# Substitutions in a nanobody against a malectin-like domain

The target is a malectin-like domain-containing protein from Pooideae.

Target sequence: MRNQCASRTMAPRWWLLILCLAGNELHGRAQLDSRGFINIDCGLQGEESYVNDETKLVYVSDAGFTNSGTPYNISAENYRPWRSRNVRSLRSFPDGVRNCYTLGSLVSGLKYLFRATFLYGNYDGLNKRPATFDLYIGVNFWMVVNMSWWGLDQDNTATVEAIIVVPRDLVQVCLVNTGGGTPFISGLELRPLKMSLYPQAMVP

Starting nanobody, numbered sequentially: EVQLVESGGGLVQAGESLRLSCAASGSIANFLLLGWYRQPPGKQREGVAAISRVGRTNYAESVKGRFAISKANAKNTVYLQMNSLRPEDTAVYYCKVALSEGLYWGQGTQVTVSS

Structure prediction before any mutation:
Amino acid sequence: MRNQCASRTMAPRWWLLILCLAGNELHGRAQLDSRGFINIDCGLQGEESYVNDETKLVYVSDAGFTNSGTPYNISAENYRPWRSRNVRSLRSFPDGVRNCYTLGSLVSGLKYLFRATFLYGNYDGLNKRPATFDLYIGVNFWMVVNMSWWGLDQDNTATVEAIIVVPRDLVQVCLVNTGGGTPFISGLELRPLKMSLYPQAMVP
Amino acid sequence: EVQLVESGGGLVQAGESLRLSCAASGSIANFLLLGWYRQPPGKQREGVAAISRVGRTNYAESVKGRFAISKANAKNTVYLQMNSLRPEDTAVYYCKVALSEGLYWGQGTQVTVSS
Repeated sequence: MRNQCASRTMAPRWWLLILCLAGNELHGRAQLDSRGFINIDCGLQGEESYVNDETKLVYVSDAGFTNSGTPYNISAENYRPWRSRNVRSLRSFPDGVRNCYTLGSLVSGLKYLFRATFLYGNYDGLNKRPATFDLYIGVNFWMVVNMSWWGLDQDNTATVEAIIVVPRDLVQVCLVNTGGGTPFISGLELRPLKMSLYPQAMVP
Repeated sequence: EVQLVESGGGLVQAGESLRLSCAASGSIANFLLLGWYRQPPGKQREGVAAISRVGRTNYAESVKGRFAISKANAKNTVYLQMNSLRPEDTAVYYCKVALSEGLYWGQGTQVTVSS
């Protein structure tokens, strides 16, 4: 069994995967702690960080997490005001077979929710369906990114998630070019699952 | 909430060195970005140096080779070693910590380099 959690559905923009419990907690009692979250705006240019207006979470450029690929913005014609800022830019990997984000200072043995977000937005001006490529978390195959199968066009986003116990304090999330087009990524987020071993549904 | 306090600024002669320290009141182990910025007199704040979680560093071209950023996680502290100082390095220096829950800035420390 490769990875436990993946979503291939497109719109609506957020789907609450079975492995990702949301909205059922009593907010005044189970305080949300965003400490340890890693929120990367892939291909962000012109600044190194910002506060997301909707979530109030800090997003940072990917400059400290990868040393390959080329940043782009989606084309102006594909800009939509209802879309989150963190999908307006992306990093494209036209060269090399395997290109990785390196995420350090993780807590060994802790579960992390990994989220990757993709928006083609005609960034290369080719008006073609996006590519097919593989995602890995470390040595573990995560999934095939196939933008045609997800029904994605220039206006849709795709978000995929997995929950992985990290065995060390560092992990790589890698895009592997399988010959089906140029890999790219718009966002990469990690969420430590620091809560007790007890399920959240057990909260009185 | 993290509170940042810079120290180590002062008046020095051109060619001398200074080491700035930035002590955090809360843990910064989960940082997304640690950096140093400066605001020269009459100018906008500009980036000087940044360090990532895996130790990858980035520098402004004007300081590359002269300045070095480092962190001591056990001491919850960020440093900026500034060598071969020039009058144009005169500025208020600020440290910045980006955590998922917020952006935090220190109050700044003055560095003045006289010829």

All structures and binding outcomes here are predicted rather than measured.

1. Problem: The binder receives F31->Y, R56->K and G102->A, one in each CDR. F31 has no stable contact, R56 rests on target G64, and G102 grazes target V58. Is predicted affinity left intact? Solution: No, it drops, and the starting design remains the running best. The variant cannot be placed reliably, and no single substitution can be blamed.

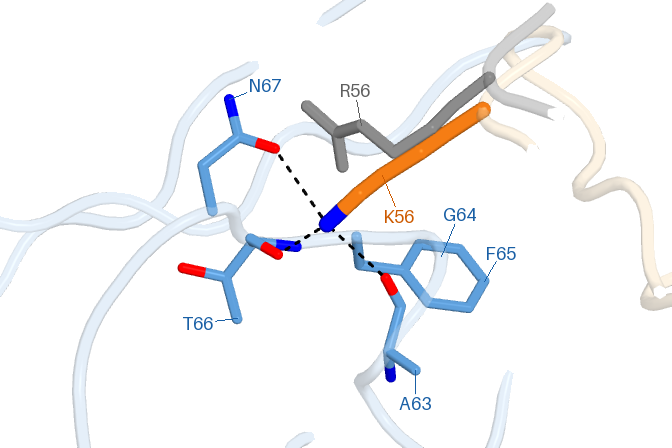
R56->K beside target A63 to N67, with the old side chain gray, the new one orange and target residues blue. Here and below, any dashes link polar atoms that lie close in one sampled model; the text goes by what most predictions agree on, which may be fewer bonds.

2. Problem: G102->L enlarges the CDR3 glycine that grazes target V58. Would this variant be preferred over the running best? Solution: No, the running best is predicted to bind better. No dependable complex emerges, perhaps because the loop needs glycine's small size or flexibility.

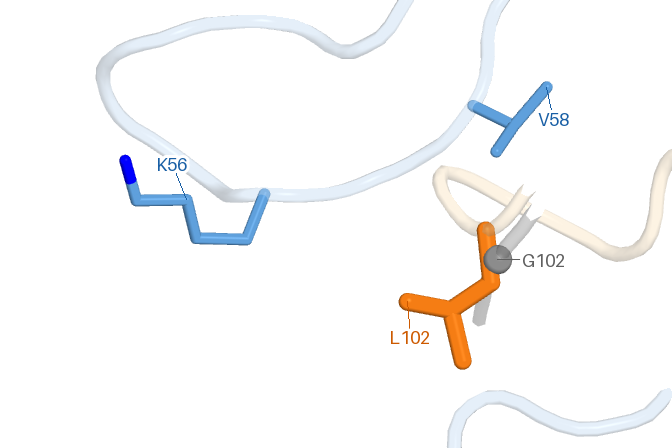
G102->L, overlaid on the earlier pose, with target K56 and V58.

3. Problem: N30->V replaces a CDR1 asparagine lying against target G36. Does the variant show enhanced affinity? Solution: No, predicted affinity is diminished. Its placement is uncertain, so contacts offer no explanation.

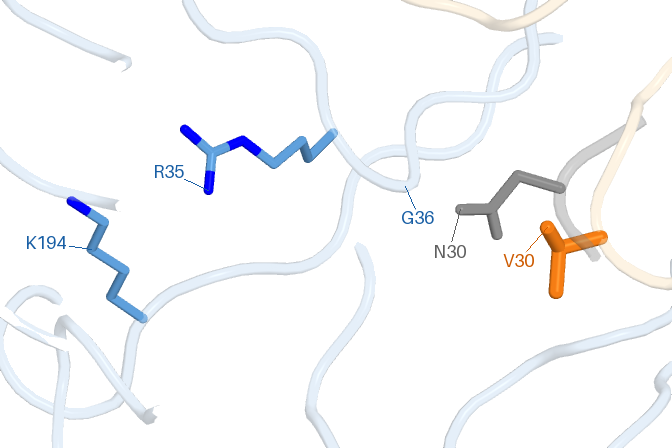
N30->V with target R35, G36 and K194.

4. Problem: L99->F changes a CDR3 leucine that only brushes target V58. Is it correct to say that the variant outperforms the running best? Solution: Correct; it is predicted to bind far better and becomes the running best. F99 lies against target R35, as does binder N30, though some contacts elsewhere disappear. The aromatic ring probably suits arginine's flat, positively charged end.

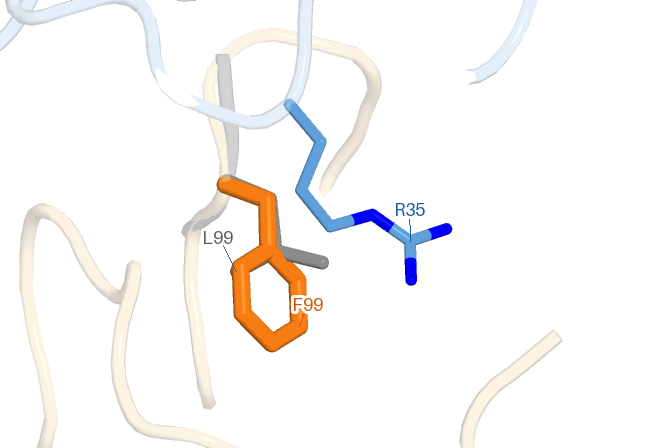
L99->F with target R35.

5. Problem: R56->L removes a CDR2 arginine that now hydrogen-bonds to the backbone of target A63 and T66 and leans on T66 and N67. Is complex formation favoured or disfavoured? Solution: Disfavoured, in the prediction. L56 settles on target G64 and F65. New contacts form elsewhere, but binder N30 loses target R35, and binder R53 loses its packing against target I38 and G104. Leucine's side chain cannot donate hydrogen bonds, which may let the binder shift.

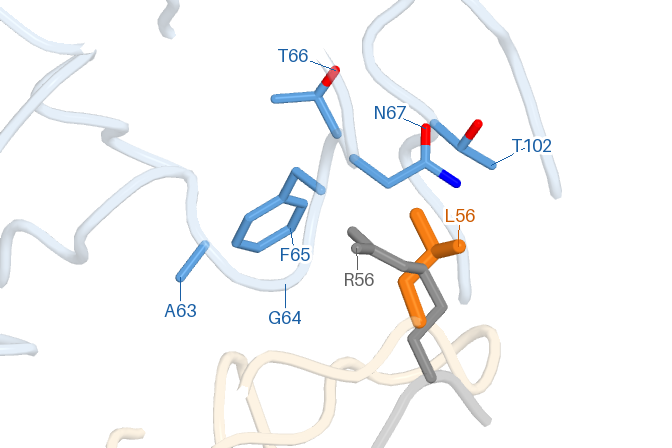
R56->L with target A63 to N67 and T102.

6. Problem: R53->I, R56->N and F99->L come together. In CDR2, R53 meets target I38, G104 and S105, while R56 meets target A63, T66 and N67; F99 covers target R35. Does affinity survive intact? Solution: No, computed affinity falls. I53 touches target F65 and S105, N56 bonds to the target G64 backbone, and L99 merely skims target V58. Binder S100 also loses hydrogen bonds to target N39 and V58. These losses and the retreat from R35 may matter, but the three effects cannot be separated.

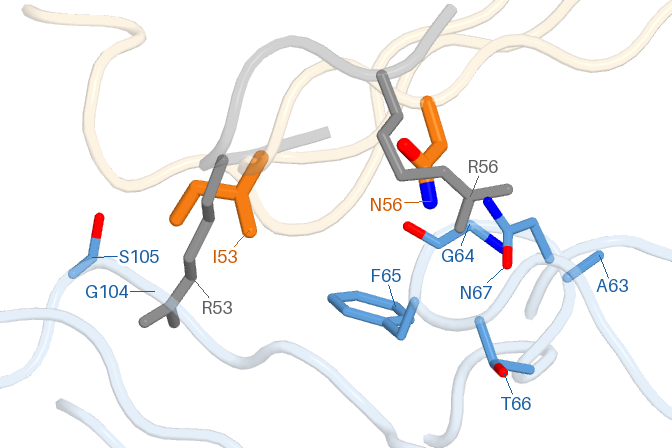
R56->N and R53->I with target A63 to N67, G104 and S105.

7. Problem: N30->F replaces the CDR1 asparagine, now resting on target R35. Would this variant be preferred for engaging the target? Solution: Yes, it is predicted to bind better and is carried forward. F30 keeps the R35 contact and adds target V107. Since valine fares worse here, the ring's reach and flat face probably count for more than hydrophobicity alone.

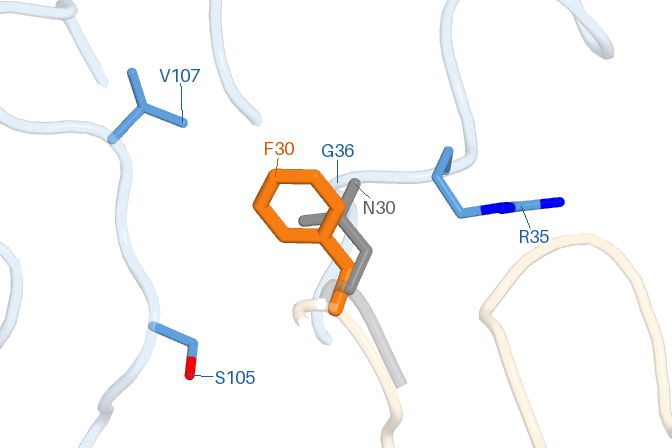
N30->F with target R35, G36, S105 and V107.

8. Problem: S27->A removes the hydroxyl from a CDR1 serine in marginal contact with target R35. Is affinity enhanced? Solution: No, it is predicted to be greatly diminished. No reliable binding arrangement is found, and the faint original contact does not explain so large a loss.

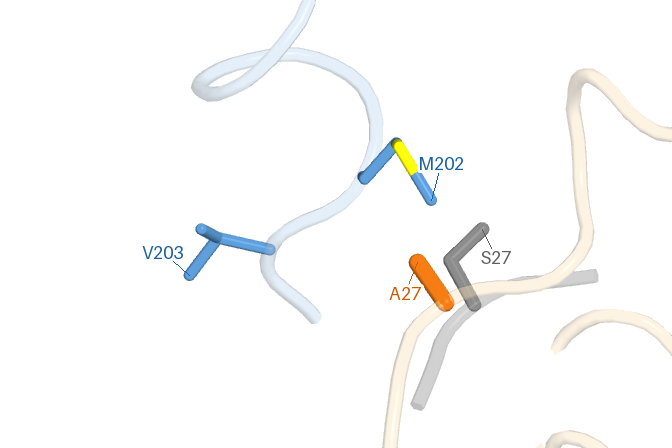
S27->A with target M202 and V203.

9. Problem: F99->I exchanges the CDR3 ring on target R35 for a branched aliphatic side chain. Does the variant outperform the running best? Solution: No, its predicted binding is far worse. I99 still touches R35 and binder L103 gains target V51, but the salt bridge from binder E101 to R35 disappears. In this background, the ring may help position the arginine for that pairing.

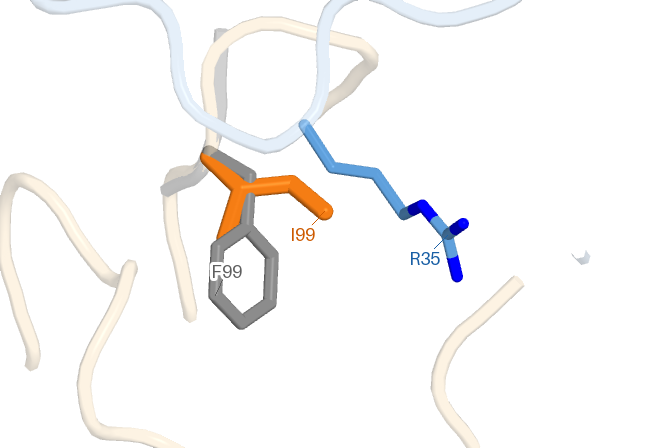
F99->I with target R35.

10. Problem: S100->D alters a CDR3 serine that sits on target F37, hydrogen-bonds to target N39 and pairs backbone to backbone with target V58. Does this favour or disfavour the complex? Solution: It strongly disfavours it in the prediction, leaving no trustworthy placement. Aspartate is larger and charged, and probably fits poorly in a snug site.

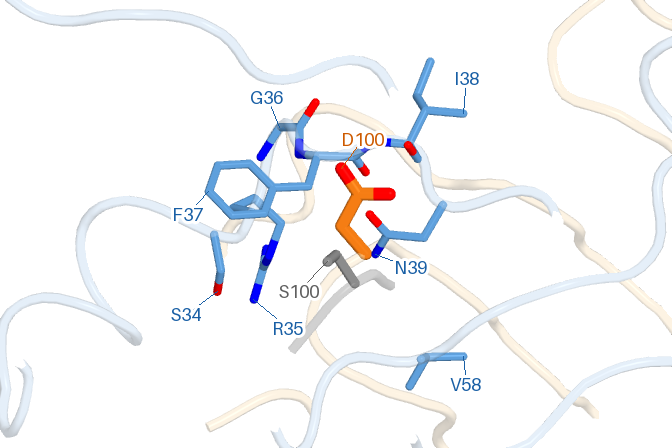
S100->D, overlaid on the earlier pose, with target S34 to N39 and V58.

11. Problem: R53->K keeps the charge of a CDR2 residue that lies along target I38, G104 and S105 and bonds to the G104 backbone. Does it keep affinity intact too? Solution: No, predicted affinity drops sharply. K53 only grazes S105, although binder F30 gains contact with that target residue. Arginine's value here seems to lie in filling the site more than in its charge.

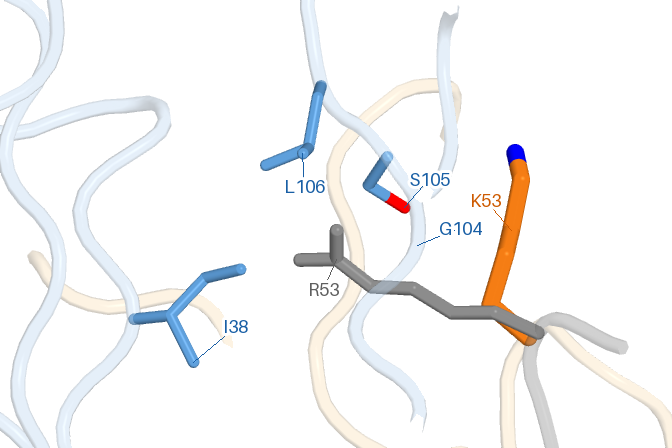
R53->K with target I38 and G104 to L106.

12. Problem: F31->A, R53->M and F99->I are combined. F31 has no lasting contact, R53 meets target I38, G104 and S105, and F99 covers target R35. Would this variant be preferred? Solution: Yes, it is predicted to bind better, and all three substitutions enter the running best. A31 has no steady partner, M53 nestles against target I38, F65 and G104, and I99 touches R35. Binder V54, R56 and L103 gain target L103, T66 and V51, respectively, while the E101 salt bridge is again lost. Because F99->I alone is harmful, its companions apparently compensate. Methionine's flexible, nonpolar chain is a plausible cause, but no variant isolates it.

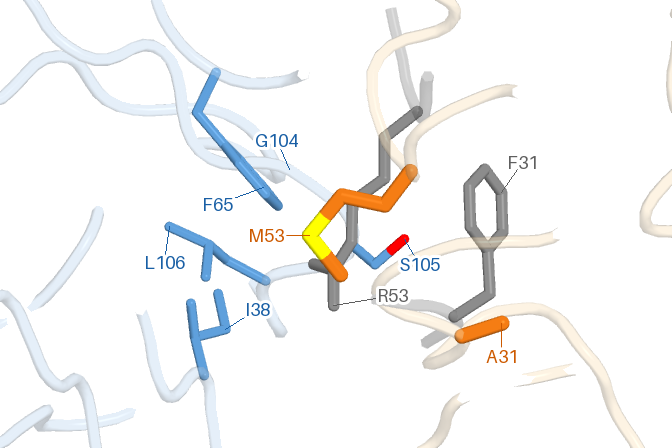
R53->M and F31->A with target I38, F65 and G104 to L106.

13. Problem: This trial joins M53->F, S100->N and L103->V. M53 contacts target I38, F65 and G104; S100 engages target S34, F37, N39 and V58; and L103, in CDR3, rests on target V51 and V58. Is affinity enhanced? Solution: No, computed affinity is much diminished, and the complex is not modelled with confidence. Crowding at binder position 100 would agree with the aspartate result, though either other substitution could contribute.

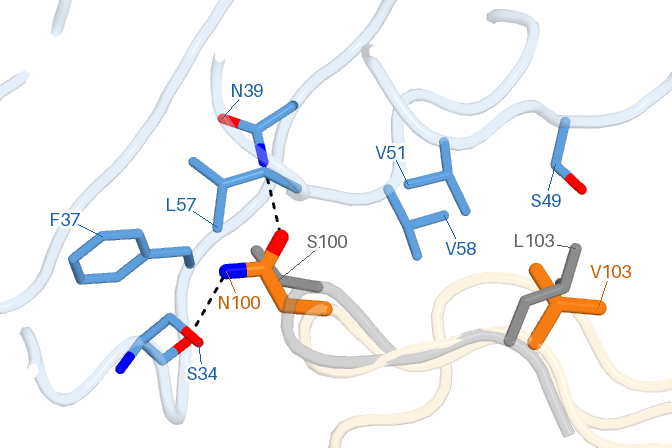
S100->N and L103->V with target S34, F37, N39, V51 and V58.

14. Problem: N58->L in CDR2 accompanies I99->L and E101->S in CDR3. N58 brushes target A63, while I99 and E101 both lie against target R35. Is it correct that this variant outperforms the running best? Solution: Incorrect; predicted binding is on par, so the running best stays. L58 sits against A63 and binder L103 gains target Y50, but L99 and S101 leave R35 for glancing contacts. Gains and losses may cancel.

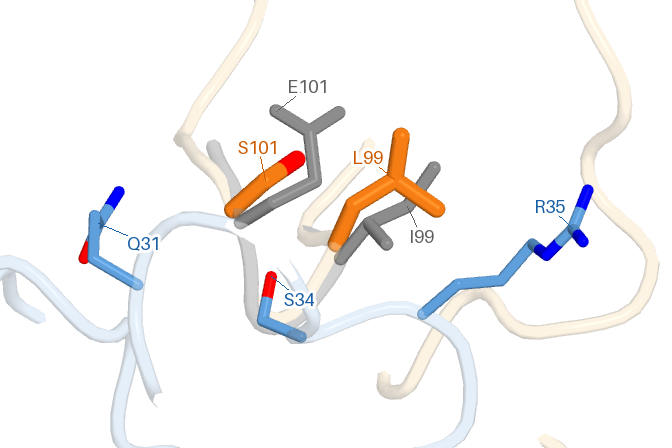
E101->S and I99->L with target Q31, S34 and R35.

15. Problem: N58->L is now made alone, at the asparagine brushing target A63. Is complex formation favoured or disfavoured? Solution: Neither; it is predicted to be about the same, and the substitution is not kept. The contacts with target A63 and Y50 reappear, evidently adding little. This suggests that the two CDR3 substitutions in the previous trial also cost little together.

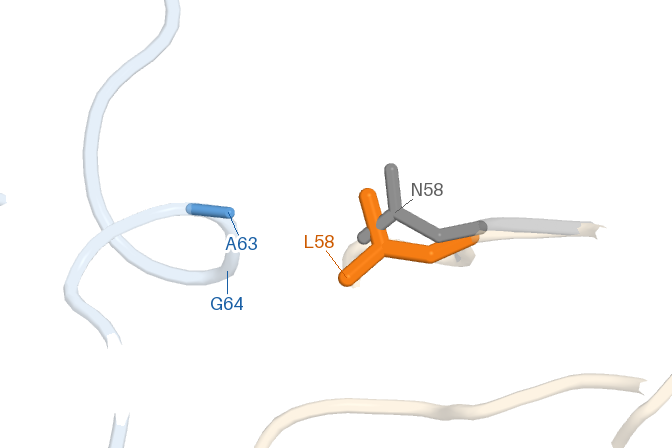
N58->L with target A63 and G64.

16. Problem: A29->S adds a hydroxyl to a CDR1 residue whose backbone hydrogen-bonds to target S105. Is affinity left intact? Solution: Yes, predicted affinity is comparable, and the running best keeps A29. S29 makes the same bond, presumably because a backbone contact depends little on so small a side-chain change.

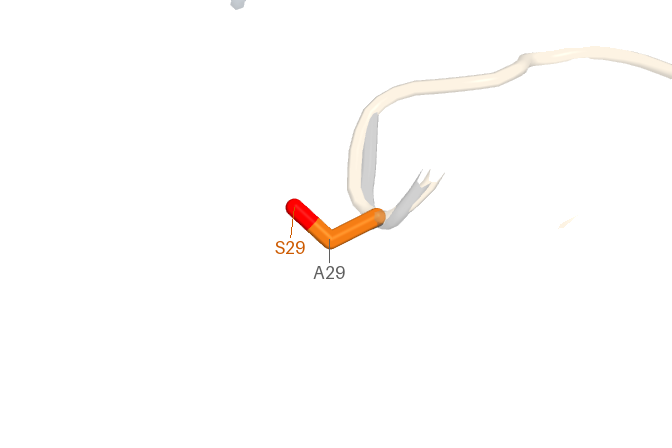
A29->S, with no target residue near enough to draw.

17. Problem: S100->L replaces the CDR3 serine that rests on target F37 and hydrogen-bonds with target S34, N39 and V58. Would this variant be preferred? Solution: No, the running best is predicted to bind far better. The variant finds no convincing position on the target. Like aspartate and asparagine, leucine is bigger than serine and lacks its hydroxyl, so it probably disrupts this bonding network.

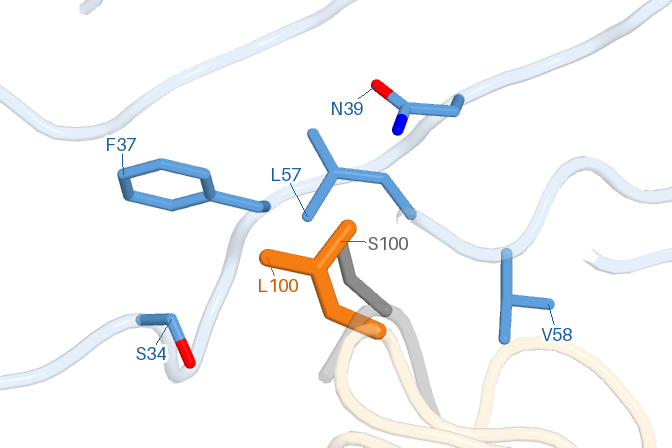
S100->L with target S34, F37, N39, L57 and V58.

The overall best comes from trial 12. It differs from the start by N30->F, F31->A, R53->M and L99->I, and is predicted to bind far better, with a confidently modelled interface.

Final sequence: EVQLVESGGGLVQAGESLRLSCAASGSIAFALLLGWYRQPPGKQREGVAAISMVGRTNYAESVKGRFAISKANAKNTVYLQMNSLRPEDTAVYYCKVAISEGLYWGQGTQVTVSS

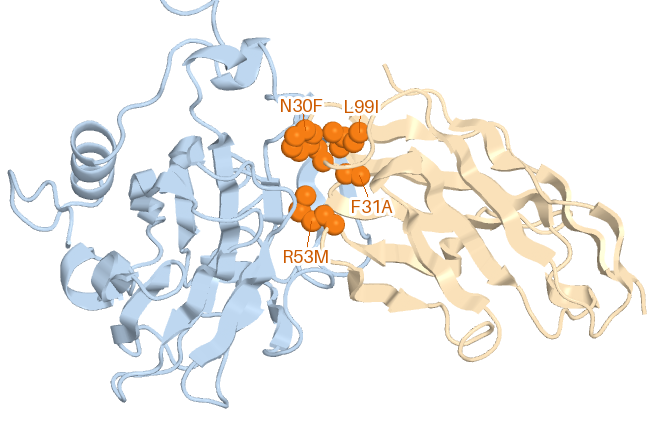
The final complex, with the target pale blue, the binder pale orange and side chains that differ from the start as orange spheres.

The predictions favour a binder with a small, hydrogen-bonding serine at position 100, set among target S34, F37, N39 and V58. Target R35 is best met by an aromatic ring at binder position 30. At position 99, phenylalanine is favoured in the single substitutions, while isoleucine serves alongside A31 and M53. Position 53 calls for a long side chain that spans target I38 and G104, as methionine and arginine do but lysine does not.

Around these, the predictions favour keeping binder R56 against the target loop from A63 to N67. Binder L32, V54 and L103 supply nonpolar packing, and binder Y37 and K96 hydrogen-bond to target E48 and S49, although none of these five is tested alone. The substitutions tried at binder positions 29 and 58 make little difference. Those to avoid, on these predictions, are larger residues at 100 or 102, valine at 30, lysine at 53, leucine at 56 and alanine at 27.